# Tuning a minibinder against a HEPN domain-containing protein

Target sequence: MRAVNWYIKQGQLAKDNSYKNLANKFLQKARQNLITMSILSELNDNKKARNLLKTPKNYDSNEWVVITGYYAMYTAAISLLAKIGYRSKNHTATLCVLEEFFVKKKILDEDILMLLKSAMFHKEEIEKLSDARHKREIAQYSITKQTTKTIAEKIKKDAYAFIDKCEEIIEND

Starting binder, 79 residues: SLERVFELMDRLREADSEPEAIRILFEGISAARDWAFEAYDESEGDDRADRRIKYARDGLVPLLYEIAFERVEELRAAQ

Co-folded model of the target and the binder:
């Protein structure tokens, strides 16, 4: 991992003390995205909810569960950076700050950070699959549908765990 | 490791059912992700990690899906 100063010199990371005031706002946004994810996930399995909302029988929200779960987790990561006055432009700079100032200082476990890394990877995977589907490059919709469901179930669990830890860190200072 | 990803590709080519193929496919995707992230633990491994992530995302994962699609077609033709 490159040093924090390298990312600052590249313009990918900035130290900005005014950002500290935004940490709780970012955490609240992360919780809002988590609620959206939960609603979409519930719509897959709850017959009463599907009937009430007149959801088409073939509607499957698992792709959006992955995407909104990722956004929830990434926004919570941004709240941690904001707490210590960092603003980031990309995933790699964000991970660098989390490793240097949270994992190395034993505030955040590497296993918890892996949940975020996994979400970043799978969000990219799902978007590529969606683009290929639109271009009719994928011949086996059942395989991609089942894989997306498996990823969505993982992201849902991971998003709650990651955001709960981020909230703990922010509230305990 | 990268070796584990290729071993899973071989197992995927020989899966006995569609549910087994899906399980091996997800395991392969996870192994490719883990291999890519191993470089972050190395001193000055950031550029290598970025290259591994791109290789996994753009090469290994699409190849795993291709193998799964072909195997499922074989299994369906044998019914």
């Amino acid at each position: 991992m490159r040093a924090v100063n390298w990312y600052i010199k590249q313009g990918q990371l900035a130290k900005d003390n005014s950002y500290k005031n935004l940490a709780n706002k970012f955490l609240q946004k992360a919780r809002q995205n988590l609620i959206t994810m939960s609603i979409l996930s519930e719509l897959n399995d709850n017959k009463k909810a599907r009937n009430l909302l007149k959801t088409p029988k073939n509607y499957d929200s698992n792709e959006w569960v992955v995407i909104t779960g990722y956004y929830a987790m990434y926004t919570a990561a941004i709240s941690l950076l904001a707490k210590i006055g960092y603003r980031s432009k990309n995933h790699t700079a964000t991970l660098c700050v989390l490793e240097e100032f949270f994992v190395k200082k034993k505030i955040l476990d590497e296993d918890i950070l892996m949940l975020l890394k996994s979400a970043m990877f799978h969000k990219e995977e799902i978007e590529k699959l969606s683009d290929a589907r639109h271009k009719r490059e994928i011949a086996q919709y059942s395989i991609t549908k089942q894989t997306t469901k498996t990823i969505a179930e993982k992201i849902k669990k991971d998003a709650y765990a990651f955001i709960d830890k981020c909230e703990e860190i922010i509230e305990n200072d | 490791s990268l070796e584990r990803v290729f071993e899973l590709m071989d197992r995927l080519r020989e899966a006995d059912s569609e549910p087994e193929a899906i399980r091996i496919l997800f395991e392969g995707i996870s192994a490719a992700r883990d291999w890519a992230f191993e470089a972050y633990d190395e001193s000055e491994g950031d550029d290598r990690a970025d290259r591994r992530i791109k290789y996994a995302r753009d090469g290994l994962v699409p190849l795993l899906y291709e193998i799964a699609f072909e195997r499922v077609e074989e299994l369906r033709a044998a019914q």

The binder laid its second and third helices across a mostly helical site on the HEPN domain-containing protein. Binder Arg33, Phe37, Ala56 and Val61 gathered around target Phe121, while binder Tyr65, Phe69 and Val72 followed the surface from target Glu125 toward Ile143. At the opposite end, binder Tyr40 and Asp46 met the target's N-terminus.

All structures and outcomes here came from computation, and none was measured experimentally. Each round made replacements in the reference, the best design up to that point.

## Round 1: p.Ile29Phe + p.Glu44Asp

Binder Ile29, in helix 2, rested against target Glu125, while loop residue Glu44 grazed target Met1. The pair ranked worse. No reliable binding arrangement emerged, perhaps because the larger ring crowded the interface.

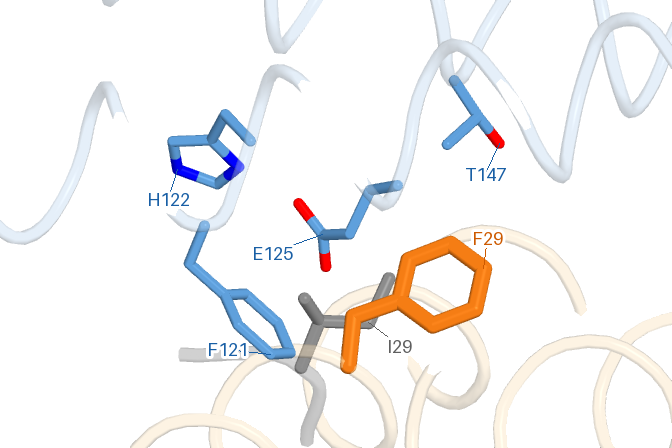
Close-up of p.Ile29Phe near target Phe121 and Glu125, with the old side chain gray, the new one orange and target residues blue. Here and below, any dashes link polar atoms that lie close in one sampled model; the discussion ignores those that don't recur across predictions.

## Round 2: p.Phe37Arg + p.Asp50Ala

In helix 2, Phe37 lay against target Met114, Lys117 and Phe121; in helix 3, Asp50 brushed target Thr92. These replacements were predicted to be deleterious. The binder could not be placed with confidence, possibly because a positive charge now faced target Lys117.

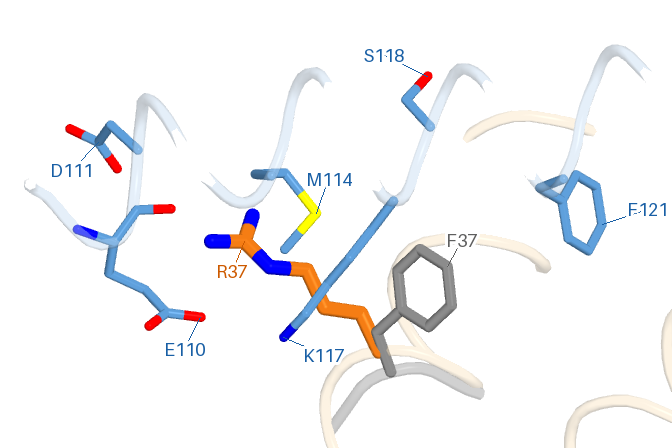
p.Phe37Arg overlaid on the earlier pose, beside target Met114, Lys117 and Phe121.

## Round 3: p.Leu25Gln

Leu25, in binder helix 2, only skimmed target Ile143 and Thr147. Glutamine was expected to hurt, and the modelled complex was uncertain. So light a contact explains little, but a nonpolar side chain here may support the binder's own helix packing.

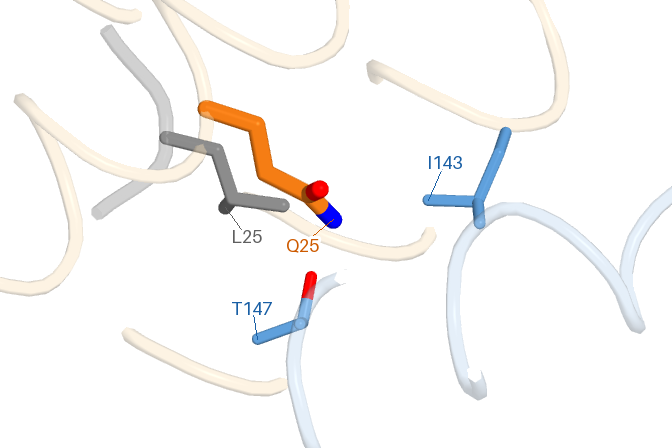
p.Leu25Gln beside target Ile143 and Thr147.

## Round 4: p.Phe26Leu + p.Asp50Gln

The Phe26 ring in helix 2 leaned on target Thr150 and Ile151, and binder Asp50 just reached target Thr92. This variant ranked worse than the reference. Without a dependable structure, neither replacement could be singled out.

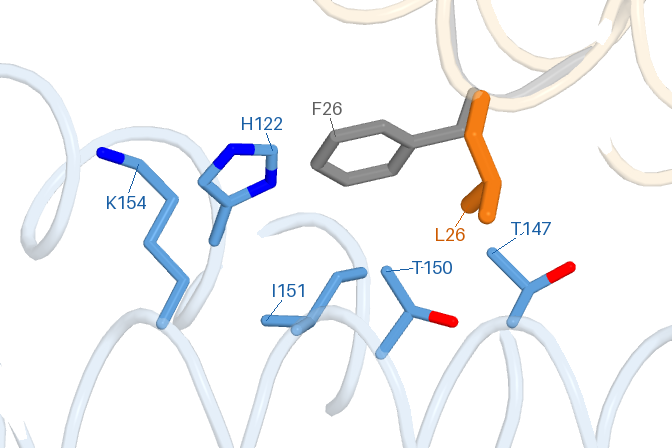
p.Phe26Leu superimposed on the earlier pose, near target Thr150 and Ile151.

## Round 5: p.Ala56Gly + p.Asp58Glu

In binder helix 3, Ala56 touched target Phe121 and Asp58 formed a salt bridge with target Lys128. The combination was predicted to diminish binding, and its geometry was unresolved. Glycine may have loosened the helix, or the longer glutamate may have misplaced the charge.

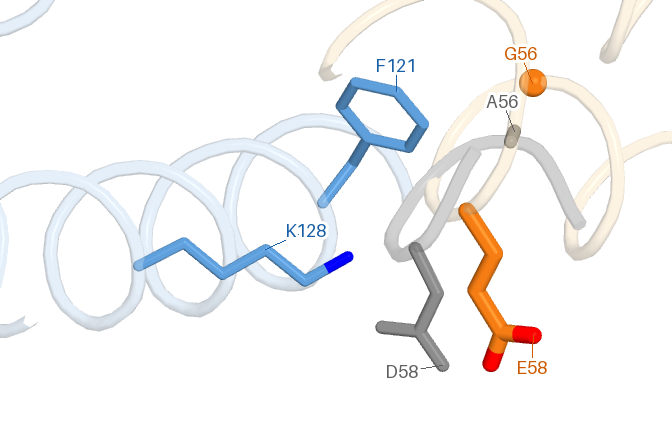
p.Ala56Gly + p.Asp58Glu with target Phe121 and Lys128.

## Round 6: p.Asp46Glu + p.Tyr65Met

Early in helix 3, Asp46 paired with target Arg2 and hydrogen-bonded to target Tyr7. Further along, Tyr65 hydrogen-bonded to target Glu125 and contacted target Leu129 and Thr147. Replacing both was expected to hurt. No convincing complex resulted; methionine's lack of a ring and hydroxyl was one plausible cause.

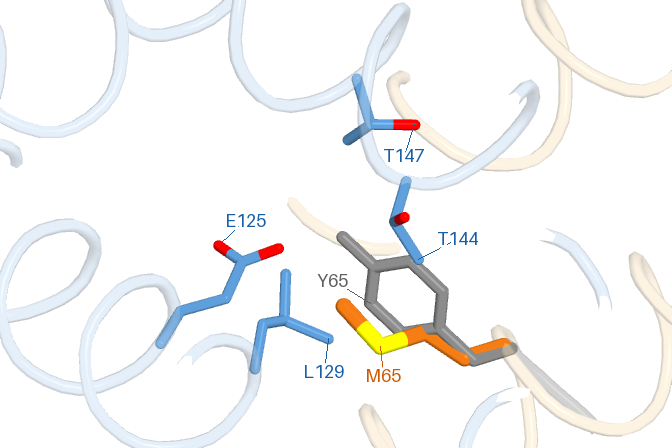
p.Tyr65Met laid onto the earlier pose, with target Glu125, Leu129 and Thr147.

## Round 7: p.Arg33Tyr + p.Asp41Ser

From helix 2, Arg33 hydrogen-bonded to target Ser118 and His122. It also sat near a like charge, target Lys154, as did binder Asp41 with target Glu110. The variant ranked worse and had no trustworthy placement. Losing arginine's hydrogen bonds may have outweighed any relief from repulsion.

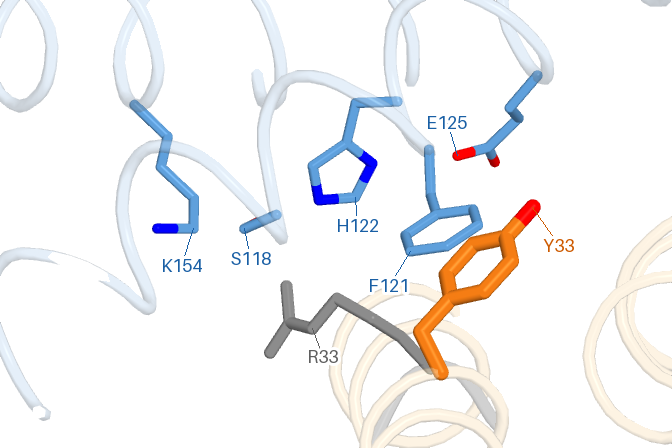
p.Arg33Tyr among target Ser118, His122 and Lys154.

## Round 8: p.Asp46Leu + p.Ala56Val

Binder Asp46 engaged target Met1, Arg2 and Tyr7, while binder Ala56 abutted target Phe121. Together the replacements were predicted to be deleterious, leaving the interface undefined. Leucine cannot form a salt bridge, and branched valine may have fitted poorly.

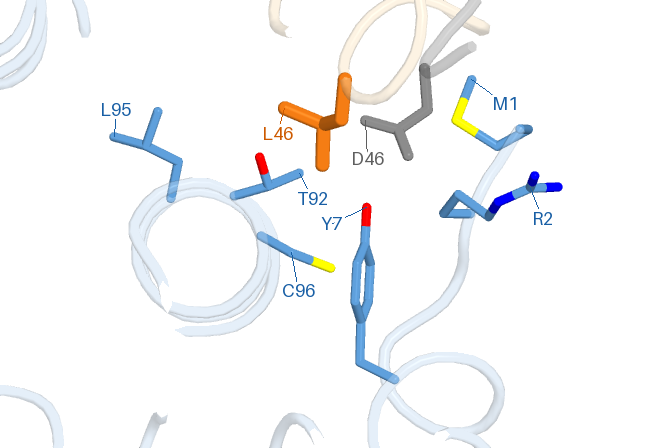
p.Asp46Leu near target Met1, Arg2 and Tyr7.

## Round 9: p.Asp58Pro

This replacement took away helix 3's acidic partner for target Lys128. Proline was predicted to diminish binding, and no credible arrangement appeared. It lacks both the charge and a backbone amide hydrogen, so it probably disturbed the helix as well as the salt bridge.

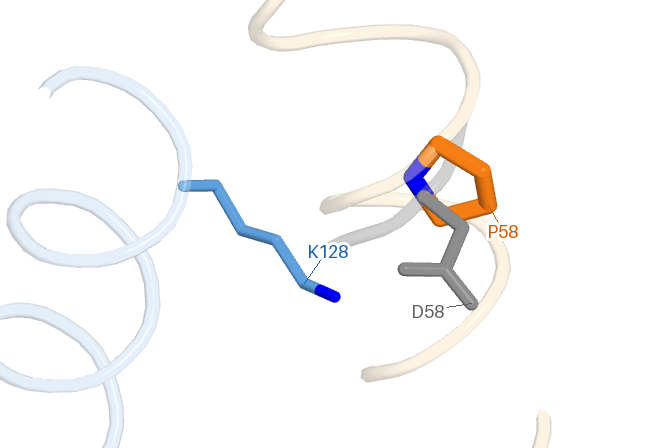
p.Asp58Pro opposite target Lys128.

## Round 10: p.Asp58Trp + p.Tyr65Gly

Binder Asp58 and Tyr65 made polar links to target Lys128 and Glu125, respectively. The double replacement ranked worse, so the starting design remained the reference. The new contacts were uncertain, but losing either the acid or the tyrosine's broad packing surface could account for the result.

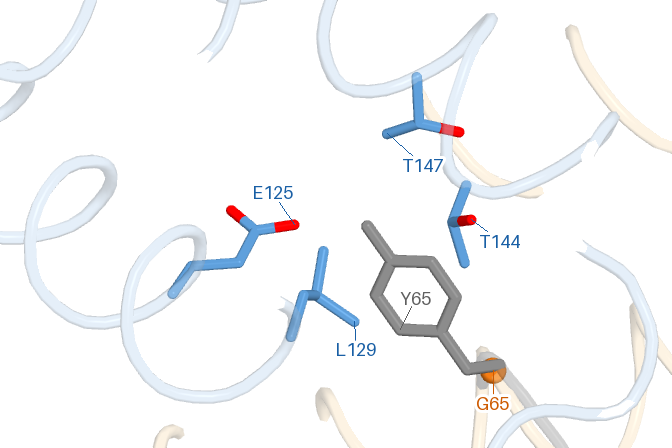
p.Tyr65Gly mapped onto the earlier pose, near target Glu125, Leu129 and Thr147.

## Round 11: p.Glu14Ala

Glu14, in binder helix 1, had no lasting contact with the target. Alanine was predicted to be beneficial, and this variant became the reference.

Ala14 also stayed off the interface, but binder Leu25 now settled against target Thr147, and binder Arg57 gained a backbone hydrogen bond with target Lys128. Alanine favors helices, so it may have acted indirectly by steadying the fold.

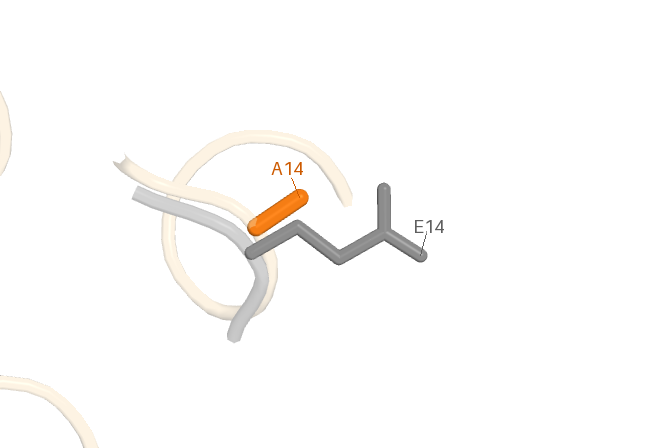
p.Glu14Ala, with no target residue close enough to draw.

## Round 12: p.Asp16Glu + p.Phe26Ile

Asp16 sat in a binder loop without a steady target partner, and Phe26 covered target Thr150 and Ile151. The pair was expected to help, and both replacements were carried forward.

Binder Ile26 kept only the contact with target Thr150, and Glu16 made none. Elsewhere, binder Glu44 gained a salt bridge to target Lys104. The local contacts did not explain the gain, though the ring at position 26 appeared dispensable.

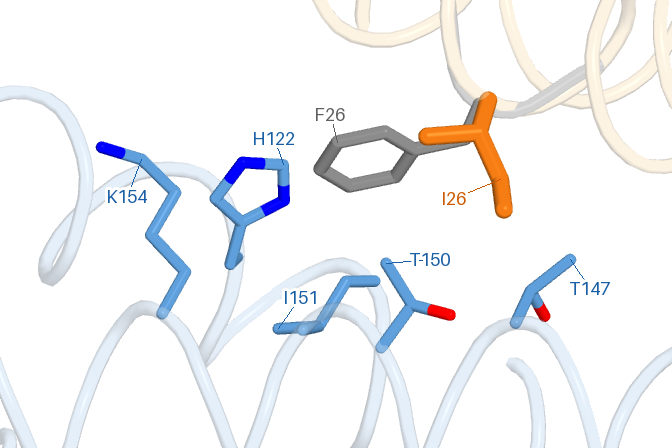
p.Phe26Ile beside target Thr147, Thr150 and Ile151.

## Round 13: p.Glu18Ser + p.Leu25Asp

In the reference's helix 2, Glu18 lightly touched target Ser142 and Gln146, and Leu25 rested on target Thr147. This variant ranked far worse, with no reliable docking. As with glutamine earlier, a polar group at position 25 may have upset nonpolar packing, although Ser18 could have contributed.

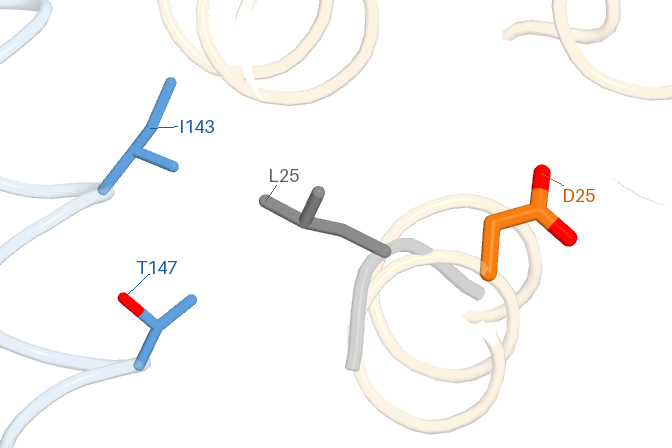
p.Leu25Asp overlaid on the earlier pose, beside target Ile143 and Thr147.

## Round 14: p.Arg33Gln + p.Glu66Asp

Binder Arg33 stretched along target Met114, Ser118 and Phe121, hydrogen-bonding to target Ser118 and His122. Glu66, in helix 3, had no consistent target contact. The pair was predicted to diminish binding sharply.

Gln33 held on to target Ser118 and Phe121 but lost Met114 and His122. Binder Glu44's salt bridge also disappeared, as did a backbone hydrogen bond between binder Gly45 and target Met1. Glutamine may have been too short, though its effect was not isolated.

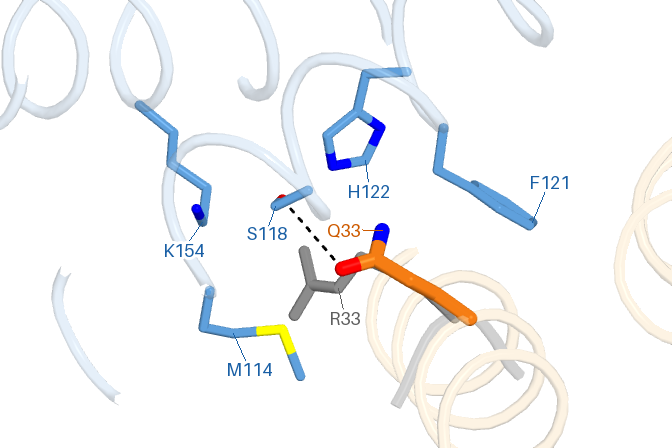
p.Arg33Gln with target Met114, Ser118, Phe121 and His122.

## Round 15: p.Phe37Tyr

Binder Phe37 nestled among target Met114, Lys117 and Phe121. Adding a hydroxyl was expected to hurt substantially.

Tyr37 contacted only target Lys117 and hydrogen-bonded to its backbone. Contacts shifted around target Met1 and Thr147, and binder Glu44 lost its salt bridge. The position seemed sensitive to side-chain shape: accommodating the hydroxyl may have cost more than the new bond returned.

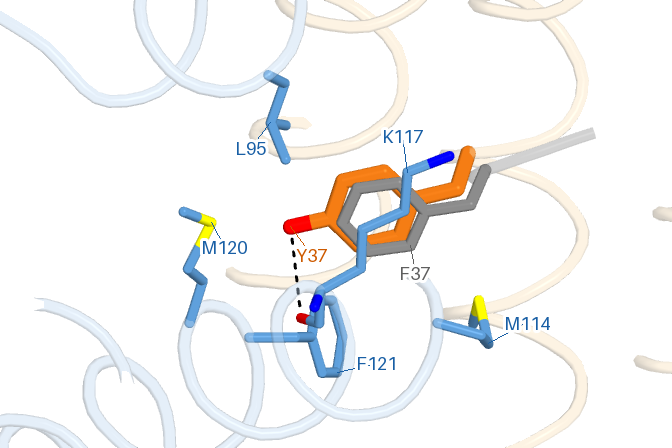
p.Phe37Tyr among target Met114, Lys117 and Phe121.

## Round 16: p.Leu25Val + p.Arg51Gly

Binder Leu25 lay against target Thr147, while Arg51, in helix 3, had no stable target partner. The combination was predicted to boost binding and became the reference.

Val25 only grazed target Thr147, and Gly51 added no contact. However, binder Ile26 reached target Thr147, Asp46 hydrogen-bonded to target Tyr7, and Arg76 met target Ala139. Links to target Met114 from Phe37, target Lys104 from Glu44 and target Met1 from Gly45 were lost. A smaller, still nonpolar residue 25 may have let the helices resettle, but either replacement could have been responsible.

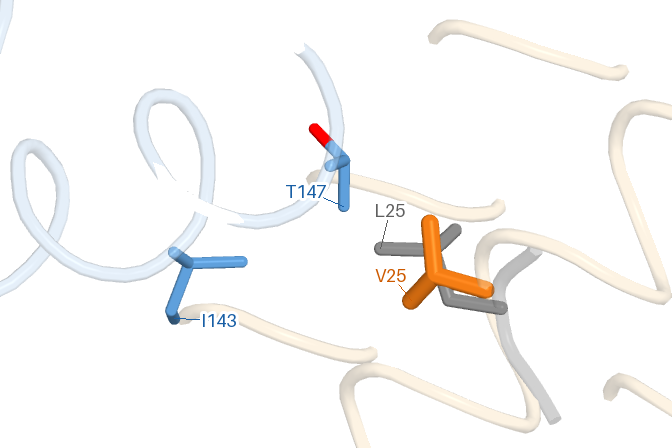
p.Leu25Val near target Ile143 and Thr147.

## Round 17: p.Arg33Gln + p.Phe37Ala

Binder Arg33 still bridged target Ser118 and His122, and Phe37 leaned on target Lys117. Replacing both was predicted to be strongly deleterious, and the reference stayed unchanged.

Gln33 touched target Ser118 and Phe121 without either hydrogen bond, while Ala37 contacted target Met114. Binder Tyr40 and Tyr65 picked up target Lys117 and Ile143, respectively, which apparently did not compensate for the shortened side chains.

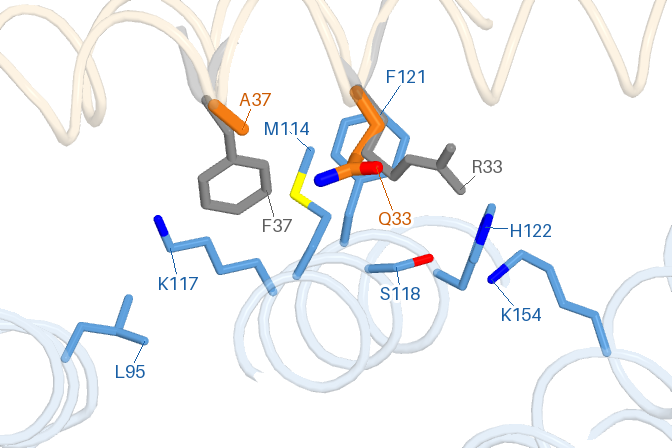
p.Arg33Gln + p.Phe37Ala with target Met114, Lys117, Ser118 and His122.

## The final design

The best design came from round 16 and carried p.Glu14Ala + p.Asp16Glu + p.Leu25Val + p.Phe26Ile + p.Arg51Gly. It ranked far better than the start, with a confidently predicted interface.

Final sequence: SLERVFELMDRLRAAESEPEAIRIVIEGISAARDWAFEAYDESEGDDRADGRIKYARDGLVPLLYEIAFERVEELRAAQ

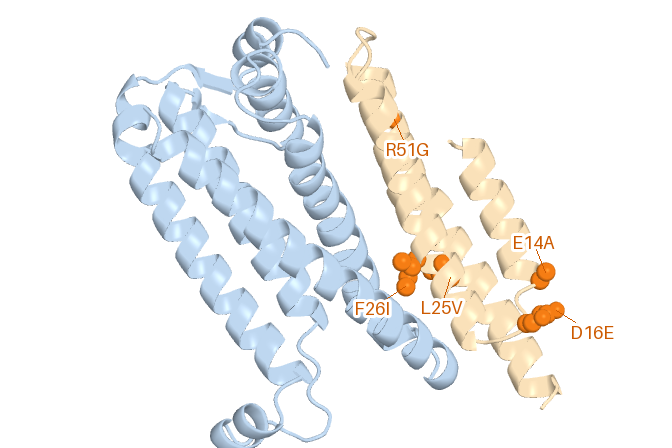
The final complex, with the target pale blue, the binder pale orange and side chains that differ from the start as orange spheres.

## What this target wants from a binder

On helix 2, the predictions favored a long hydrogen-bond donor, Arg33, reaching target Ser118 and His122, and a plain aromatic ring, Phe37, against target Lys117. Every variant that changed either ranked worse.

On helix 3, they favored keeping the acids Asp46 and Asp58 near target Arg2 and Lys128, small Ala56 against target Phe121, and Tyr65 bonded to target Glu125 and Thr147, although most of that evidence came from paired replacements. Binder Val61, Phe69 and Val72 supplied nonpolar packing but were never varied.

The predicted gains came from variants that left these central residues alone, changing positions outside the interface and placing compact nonpolar side chains at binder positions 25 and 26. The predictions argued against polar residues at 25, proline at 58, a hydroxyl on the ring at 37, and giving up Arg33 merely to remove a nearby like charge.